The target was the DNA mismatch repair protein MutT from Bacillales.

Target sequence: MKTWFGAAAVCINENFEILMVKQGLPDEEKKWTIPSGGKEPDETFASCCLRELYEETGYEGVVERLLYIKTDVIQDNQVEVHYYEVTITGGEKNIQDPDQLIYEIDWKSAREIQHIKLSFPKDRAFLLDYIEQKRKTTEGM

Starting binder sequence: DLEEWFKRLSDSKQRMVIEMLKDVPGVSEEEVKEMQGNAKKVAEVLLRLKNTPSEEIKQELSFMTLFLRSR

In silico complex, binder last:
């Protein structure tokens, strides 16, 4: 039994759009996900989150807070992925993907998120709720 | 092309693919042995799995690609 550790970056802009990447294996239907990847043994979950953001999108950021931890069991293996709220502080859109898994970078609105194909379907409800909460907080100010 | 994609992965990532595939439903111990050092067999297994209408298998392939996106 083995546990797979990862982190994911939830980035939202002033238009309430979520930064996403389109990814998949060659010759398959590509699906959308937030920037994410596997944790190296000698880094924290937060540094993994920011490293994956930069590697997959070219953007630099800072972690604001932990939003939630996804856990799952895949046969006899466990997965644990930490989802962080991230503020982008620099960099520019750039795909740096030696494994040829990332095909597109885009900012997705709530309307788009309701219908696009996601690598992890459960992220849909999570992301839509996150956008709604950010919208309420901003509008209430 | 899955075979060429797999060949371009680093040695550690090639091992990670096989390690994750061995636990996917429908992959036999004999196939795991055949995949060692055999990119064509890995590609054949991957092609079969991605064409299988199973939400469990789809989920496992999604996690595989997530964890392959590491340094």
């Amino acid at each position: 039994m083995k546990t797979w550790f990862g982190a994911a970056a939830v980035c939202i802009n002033e238009n309430f759009e979520i930064l996403m990447v389109k990814q998949g294996l060659p010759d398959e239907e590509k699906k959308w996900t937030i920037p994410s990847g596997g944790k190296e043994p000698d880094e924290t979950f937060a540094s993994c989150c920011l490293r994956e953001l930069y590697e997959e999108t070219g953007y630099e950021g800072v972690v604001e807070r932990l939003l939630y931890i996804k856990t799952d069991v895949i046969q006899d293996n466990q997965v644990e992925v930490h989802y962080y709220e991230v503020t982008i502080t620099g960099g520019e859109k750039n795909i740096q993907d030696p494994d040829q898994l990332i095909y597109e970078i885009d900012w997705k609105s709530a309307r788009e998120i309701q219908h696009i194909k996601l690598s992890f379907p459960k992220d849909r409800a999570f992301l839509l709720d996150y956008i709604e909460q950010k919208r309420k907080t901003t509008e209430g100010m | 092309d899955l075979e060429e994609w797999f060949k371009r992965l680093s040695d550690s990532k090639q091992r990670m693919v096989i390690e994750m595939l061995k636990d996917v439903p429908g992959v036999s111990e004999e196939e795991v042995k055949e995949m060692q050092g055999n990119a064509k067999k890995v590609a054949e297994v991957l092609l079969r799995l991605k064409n299988t209408p199973s939400e469990e298998i789809k989920q496992e392939l999604s996690f595989m690609t997530l964890f392959l996106r590491s340094r």

All structures and outcomes described here were predicted by a model, and none was measured in an experiment.

The first mutant changed the binder's D to M at position 23 and S to V at position 62. D23 had hydrogen-bonded to target N77, and S62 to the backbone of target S119. The pair was predicted to destabilize the complex, so the starting design remained the parent, the best so far. Neither new side chain could form those bonds, a likely cost even though V62 still touched target S119 and F120.

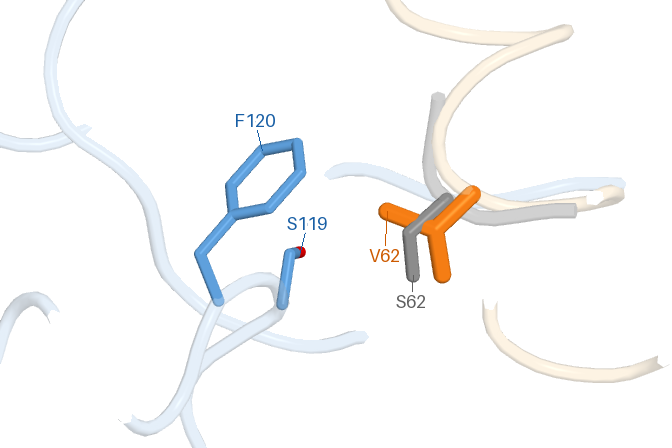
S to V at position 62, with the old side chain gray, the new one orange, and target S119 and F120 blue. Here and below, any dashes link polar atoms that lie close in one sampled model; only those that persist from model to model count as bonds in the text.

E to P at position 19 came with S to D at position 70, replacing residues that lay against target W4 and G38, respectively. Strong destabilization was predicted. P19 lost its contact and may have strained helix 2, while D70 brought a negative charge near target E52, probably causing repulsion.

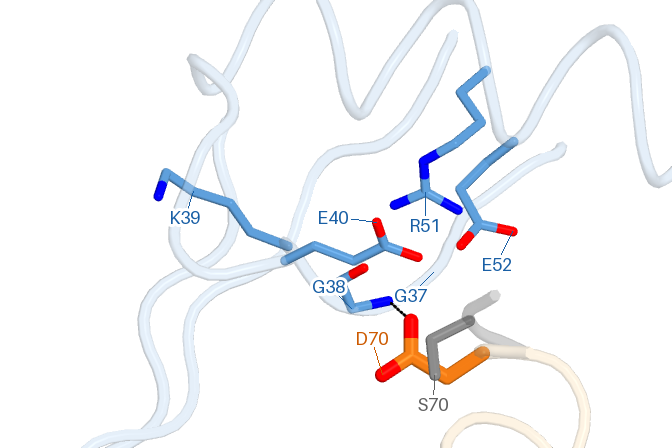
S to D at position 70, with target G38, E40 and E52.

The next mutant paired L to A at position 2 with F to H at position 67. L2 had touched target P26, and F67 had nestled among target W4, F5, G38 and V79. These mutations were predicted to destabilize the complex greatly. A2 only grazed the target, and H67 retained just W4, adding a hydrogen bond to it. Lost nonpolar contact at either site could have been responsible.

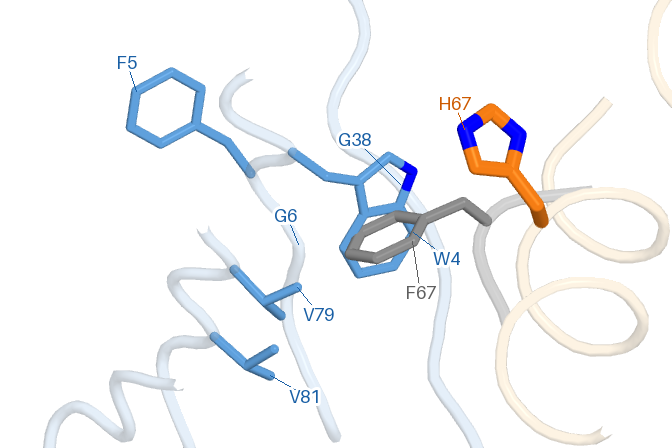
F to H at position 67, with target W4, F5, G38 and V79.

D to R at position 1 accompanied W to Q at position 5. The backbone of D1 had bonded to target D27, while W5 had covered target L25, P26 and L101 and bonded to the backbone of D99. The predicted destabilization was severe. The binder could not be placed reliably, leaving no contacts to interpret, though loss of the broad indole ring was a plausible cause.

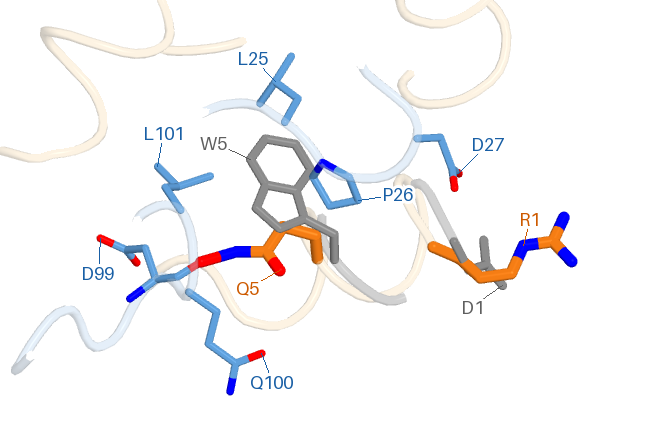
W to Q at position 5 and D to R at position 1, with target L25, P26, D27 and L101.

Another mutant combined F to Y at position 63 with L to A at position 68. F63 had rested against target K70, I74, V79 and F120, whereas L68 hardly reached the target. Predicted stability was essentially unchanged. Y63 kept most of the ring's contacts and hydrogen-bonded to target D72, while A68 made no lasting contact. A gain and a loss may have cancelled.

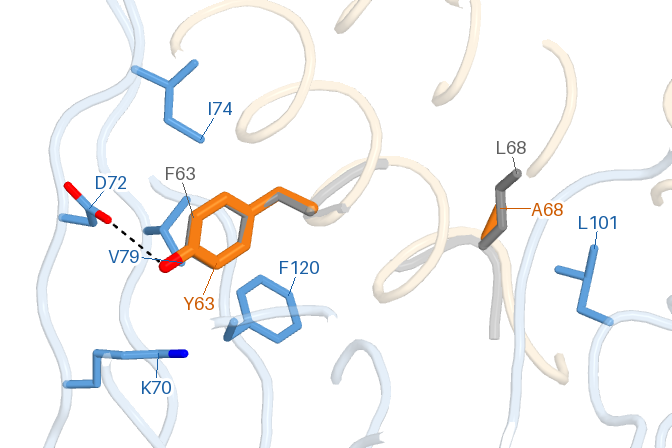
F to Y at position 63 and L to A at position 68, with target D72, I74, L101 and F120.

L to F at position 2 and M to F at position 64 enlarged residues that touched target P26 and L25, respectively. Together they were predicted to destabilize the complex. Both rings reached target L25, but contacts elsewhere disappeared, including binder M16 with target W4. The added bulk may have shifted the binder.

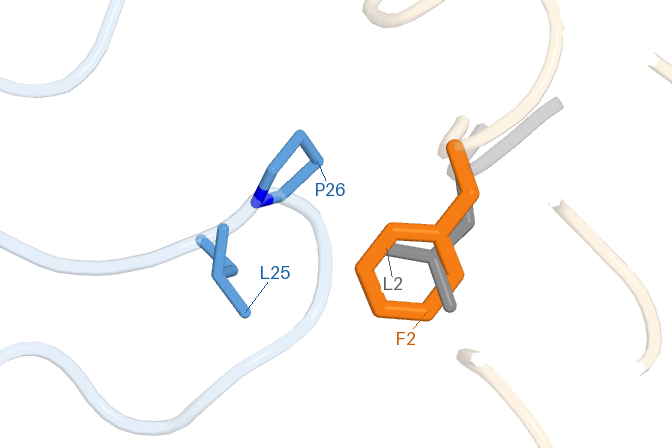
L to F at position 2, with target L25 and P26.

W to K at position 5 and D to S at position 23 replaced the ring lying over target L25, P26 and L101 and the carboxylate bonded to target N77. The model predicted a much less stable complex. Both positions kept their hydrogen bonds, but K5 lost target L25, and binder L9 and K13 no longer packed against target D99. A flexible, charged chain was probably a poor substitute for the indole.

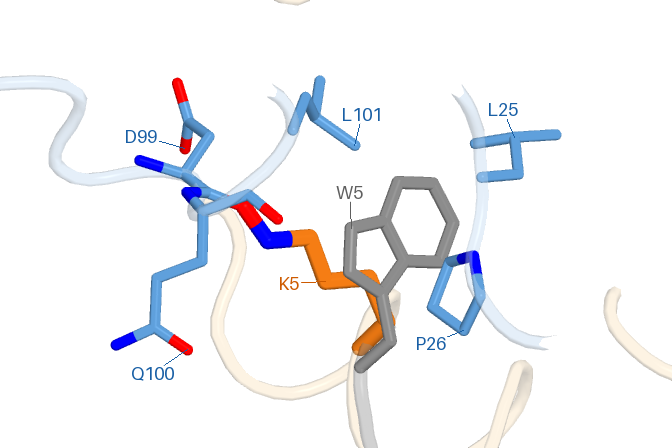
W to K at position 5, with target L25, P26, D99 and L101.

V to F at position 24 was combined with F to Y at position 63. V24 had no persistent target contact, while F63 lay among target K70, I74, V79 and F120. This mutant was predicted to stabilize the complex and became the parent. Y63 again bonded to target D72, and F24 stayed off the target. The hydroxyl plausibly suited the acidic edge of a nonpolar patch, but the earlier Y63 mutant had been neutral, so the accompanying mutations apparently mattered too.

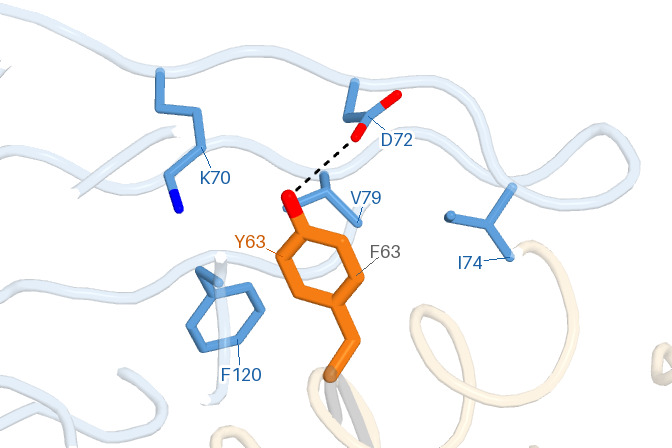
F to Y at position 63, with target K70, D72, I74, V79 and F120.

In this parent, D to S at position 23 and E to N at position 56 shortened side chains that hydrogen-bonded to target N77 and Q75, respectively. The complex was predicted to be about as stable as before. Both bonds vanished, suggesting that they contributed little.

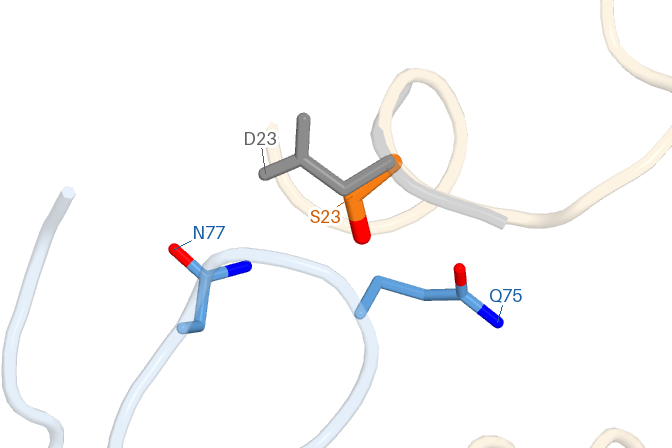
D to S at position 23, with target Q75 and N77.

S to K at position 12 was paired with R to K at position 69. S12 had no regular partner on the target, whereas R69 bonded to target Q23, S36 and G38 and formed a salt bridge with target E56. Stabilization was predicted, and both mutations were carried forward. K69 preserved those interactions, and K12 added a salt bridge to target E40. That bridge was a likely source of the gain, although neither mutation was tested alone.

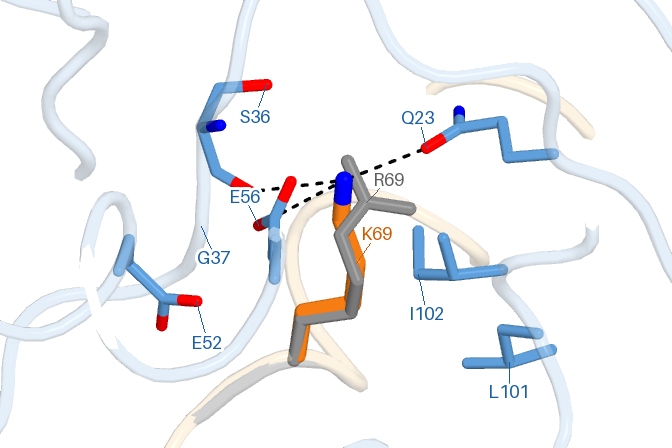
R to K at position 69, with target Q23, S36 and E56.

Next came S to Y at position 62 and Y to V at position 63. Both old residues had touched target F120, with S62 bonding to the target's S119 backbone and Y63 to its D72. The mutations were predicted to destabilize the complex sharply. Y62 found no steady partner, and V63 reached only target I74 and N77. Losing both hydrogen bonds and the aromatic packing probably loosened helix 5 from the target.

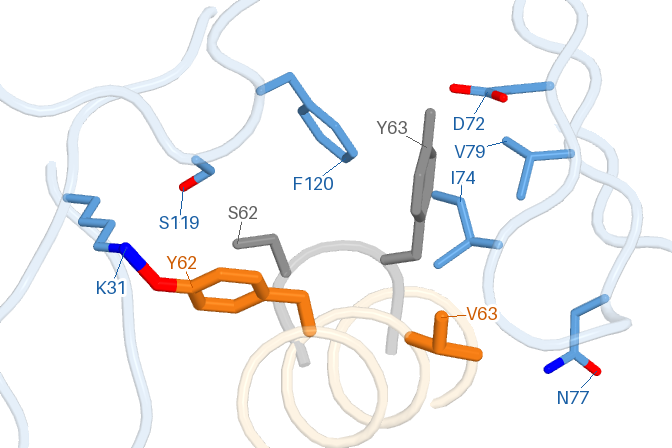
Y to V at position 63 and S to Y at position 62, with target D72, I74, S119 and F120.

P to M at position 25 and R to D at position 71 altered loop residues that contacted target Q75 and E40, respectively. Little change in stability was predicted. M25 only brushed Q75, while the backbone of D71 bonded to target E55 despite nearby like charges. New interactions, including a salt bridge from binder E19 to target K2, may have compensated.

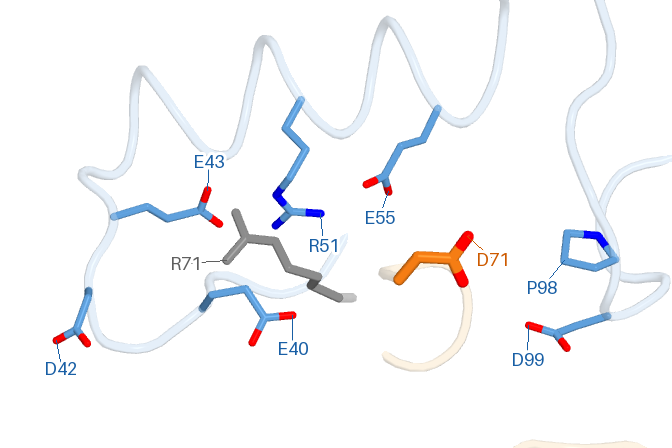
R to D at position 71, with target E40, E55 and D99.

D to N at position 23 was joined by R to L at position 71. D23 had bonded to target N77, and the backbone of R71 to target E40. This combination was predicted to destabilize the complex. Both new residues made only glancing contact, and binder L66 and K69 lost their backbone bonds to target G38. Since other mutants had tolerated changes at both positions, that disturbed backbone pairing was a plausible cause.

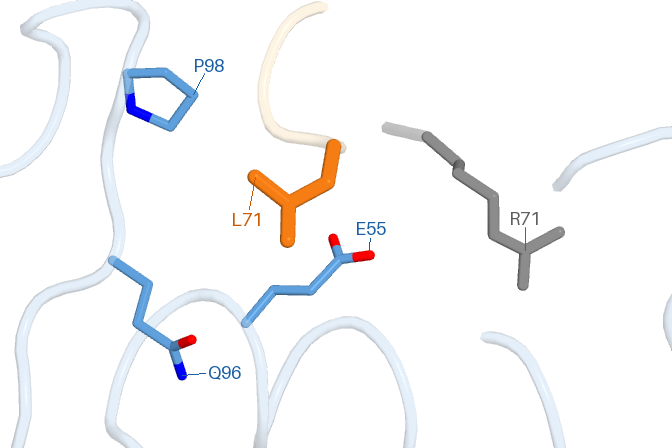
R to L at position 71, with the old binder overlaid on the new pose near target E55, Q96 and P98.

A single mutation, T to I at position 65, replaced a residue lying against target Q23 and L101. It left predicted stability about the same. I65 also reached target G24 and L25, so the site seemed to have room for a larger nonpolar group without rewarding it.

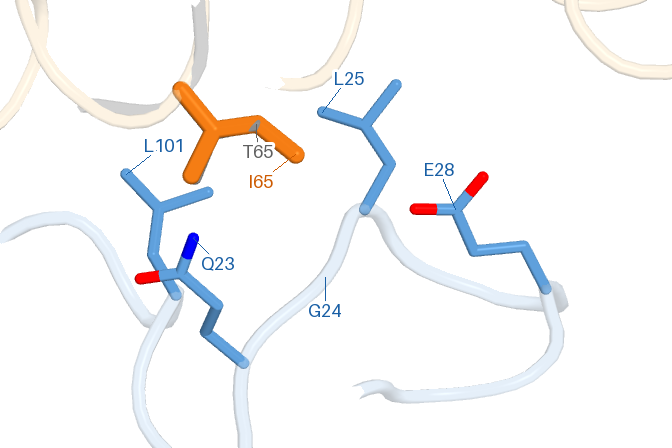
T to I at position 65, with target Q23, G24, L25 and L101.

E to D at position 19 came with P to S at position 25. E19 had skimmed target W4, and P25 had leaned on target Q75. Neither stabilization nor destabilization was predicted. D19 formed a salt bridge with target K2 and S25 hydrogen-bonded to Q75, but competition from water may have limited their value.

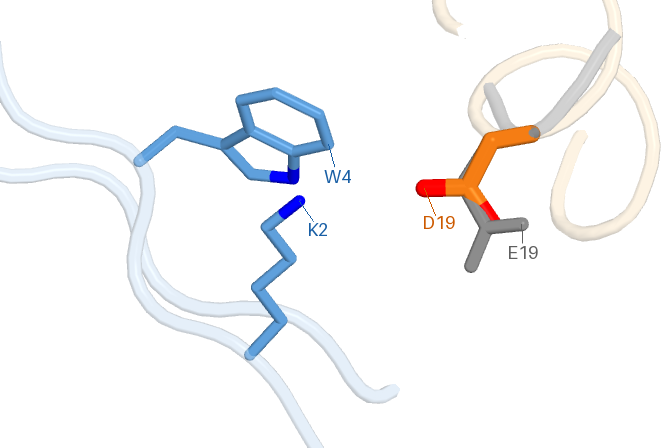
E to D at position 19, with target K2 and W4.

F to I at position 67 and R to W at position 71 replaced the ring contacting target W4, F5 and V79 and the terminal residue beside target E40. A large loss of stability was predicted. I67 touched only W4, and although W71 held on to E40, binder K69 lost its backbone bond to target G38. Reduced packing and a displaced tail may both have contributed.

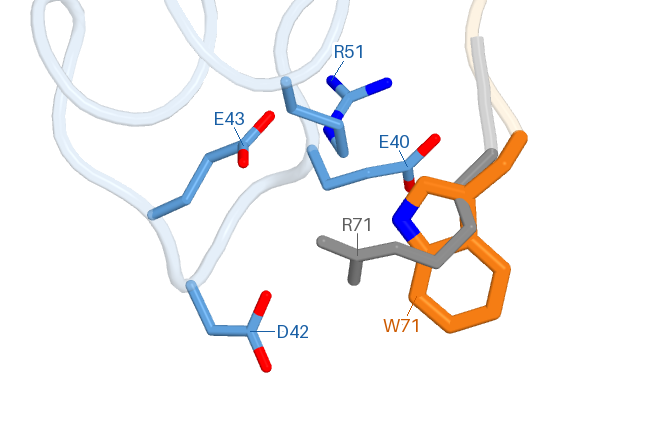
R to W at position 71, with target E40, D42, E43 and R51.

K to I at position 50 was made alone. The lysine, in helix 4, had bonded to the backbone of target P26 and D27 and touched E28. The mutation was predicted to stabilize the complex and was kept in the parent. I50 lay against target L25, D27 and E28, and binder E19 gained a salt bridge to target K2. Despite its acidic residues, this target loop apparently favored nonpolar packing over bonds from a flexible lysine.

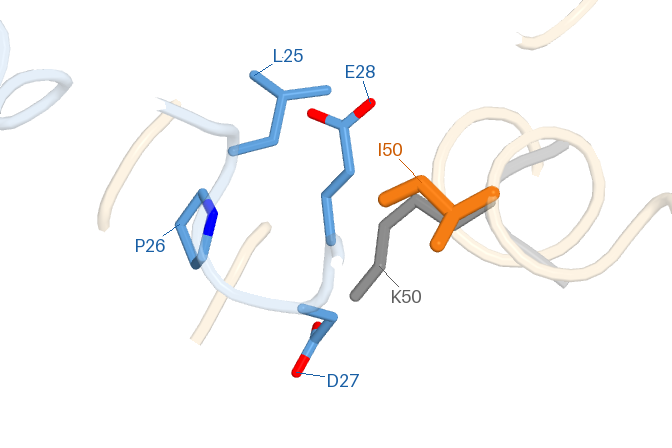
K to I at position 50, with target L25, P26, D27 and E28.

T to V at position 65 was combined with F to L at position 67. T65 had contacted target Q23 and L101, and F67 target W4, F5 and V79. Predicted stability hardly moved, and the parent was retained. V65 added target L25, while L67 kept only W4. Isoleucine had lost the same contacts, so these alone could not explain the milder outcome. Leucine's better fit to a helix, or the different accompanying mutations, might have accounted for it.

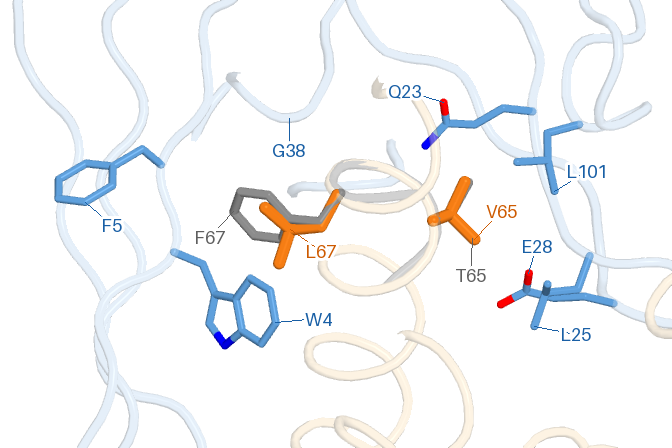
F to L at position 67 and T to V at position 65, with target W4, F5, Q23, L25 and L101.

The best design overall carried S to K at position 12, V to F at position 24, K to I at position 50, F to Y at position 63 and R to K at position 69. Its complex was predicted to be far more stable than the starting one, with a confidently modelled interface.

Final binder sequence: DLEEWFKRLSDKKQRMVIEMLKDFPGVSEEEVKEMQGNAKKVAEVLLRLINTPSEEIKQELSYMTLFLKSR

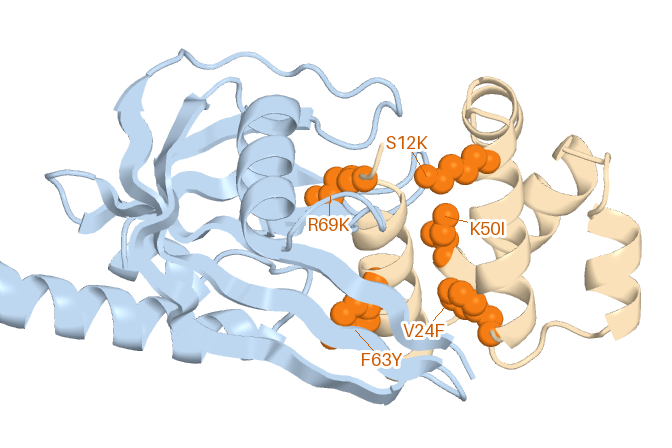
The whole final complex, with the target pale blue, the binder pale orange, and side chains that differ from the start as orange spheres.

The predictions favored an interface carried by the binder's helix 5 and tail: a small hydrogen-bonding residue at position 62 beside target S119, an aromatic ring at 63 against target I74, V79 and F120, phenylalanine or possibly leucine at 67 against target W4, and a positive side chain at 69 facing target E56. Elsewhere, they favored tryptophan at 5 and isoleucine at 50 against the target loop around L25, and lysine at 12 near target E40. Of the gains, only that at position 50 was traced to a single mutation.

Extra contacts at binder position 65 or with target Q75 brought no clear predicted benefit. The changes to avoid, all inferred from paired mutations, were polar replacements at 5, proline at 19, bulk at 62, loss of the ring at 63, phenylalanines at both 2 and 64, histidine or isoleucine at 67, a negative charge at 70, and disruption of the backbone bonds to target G38.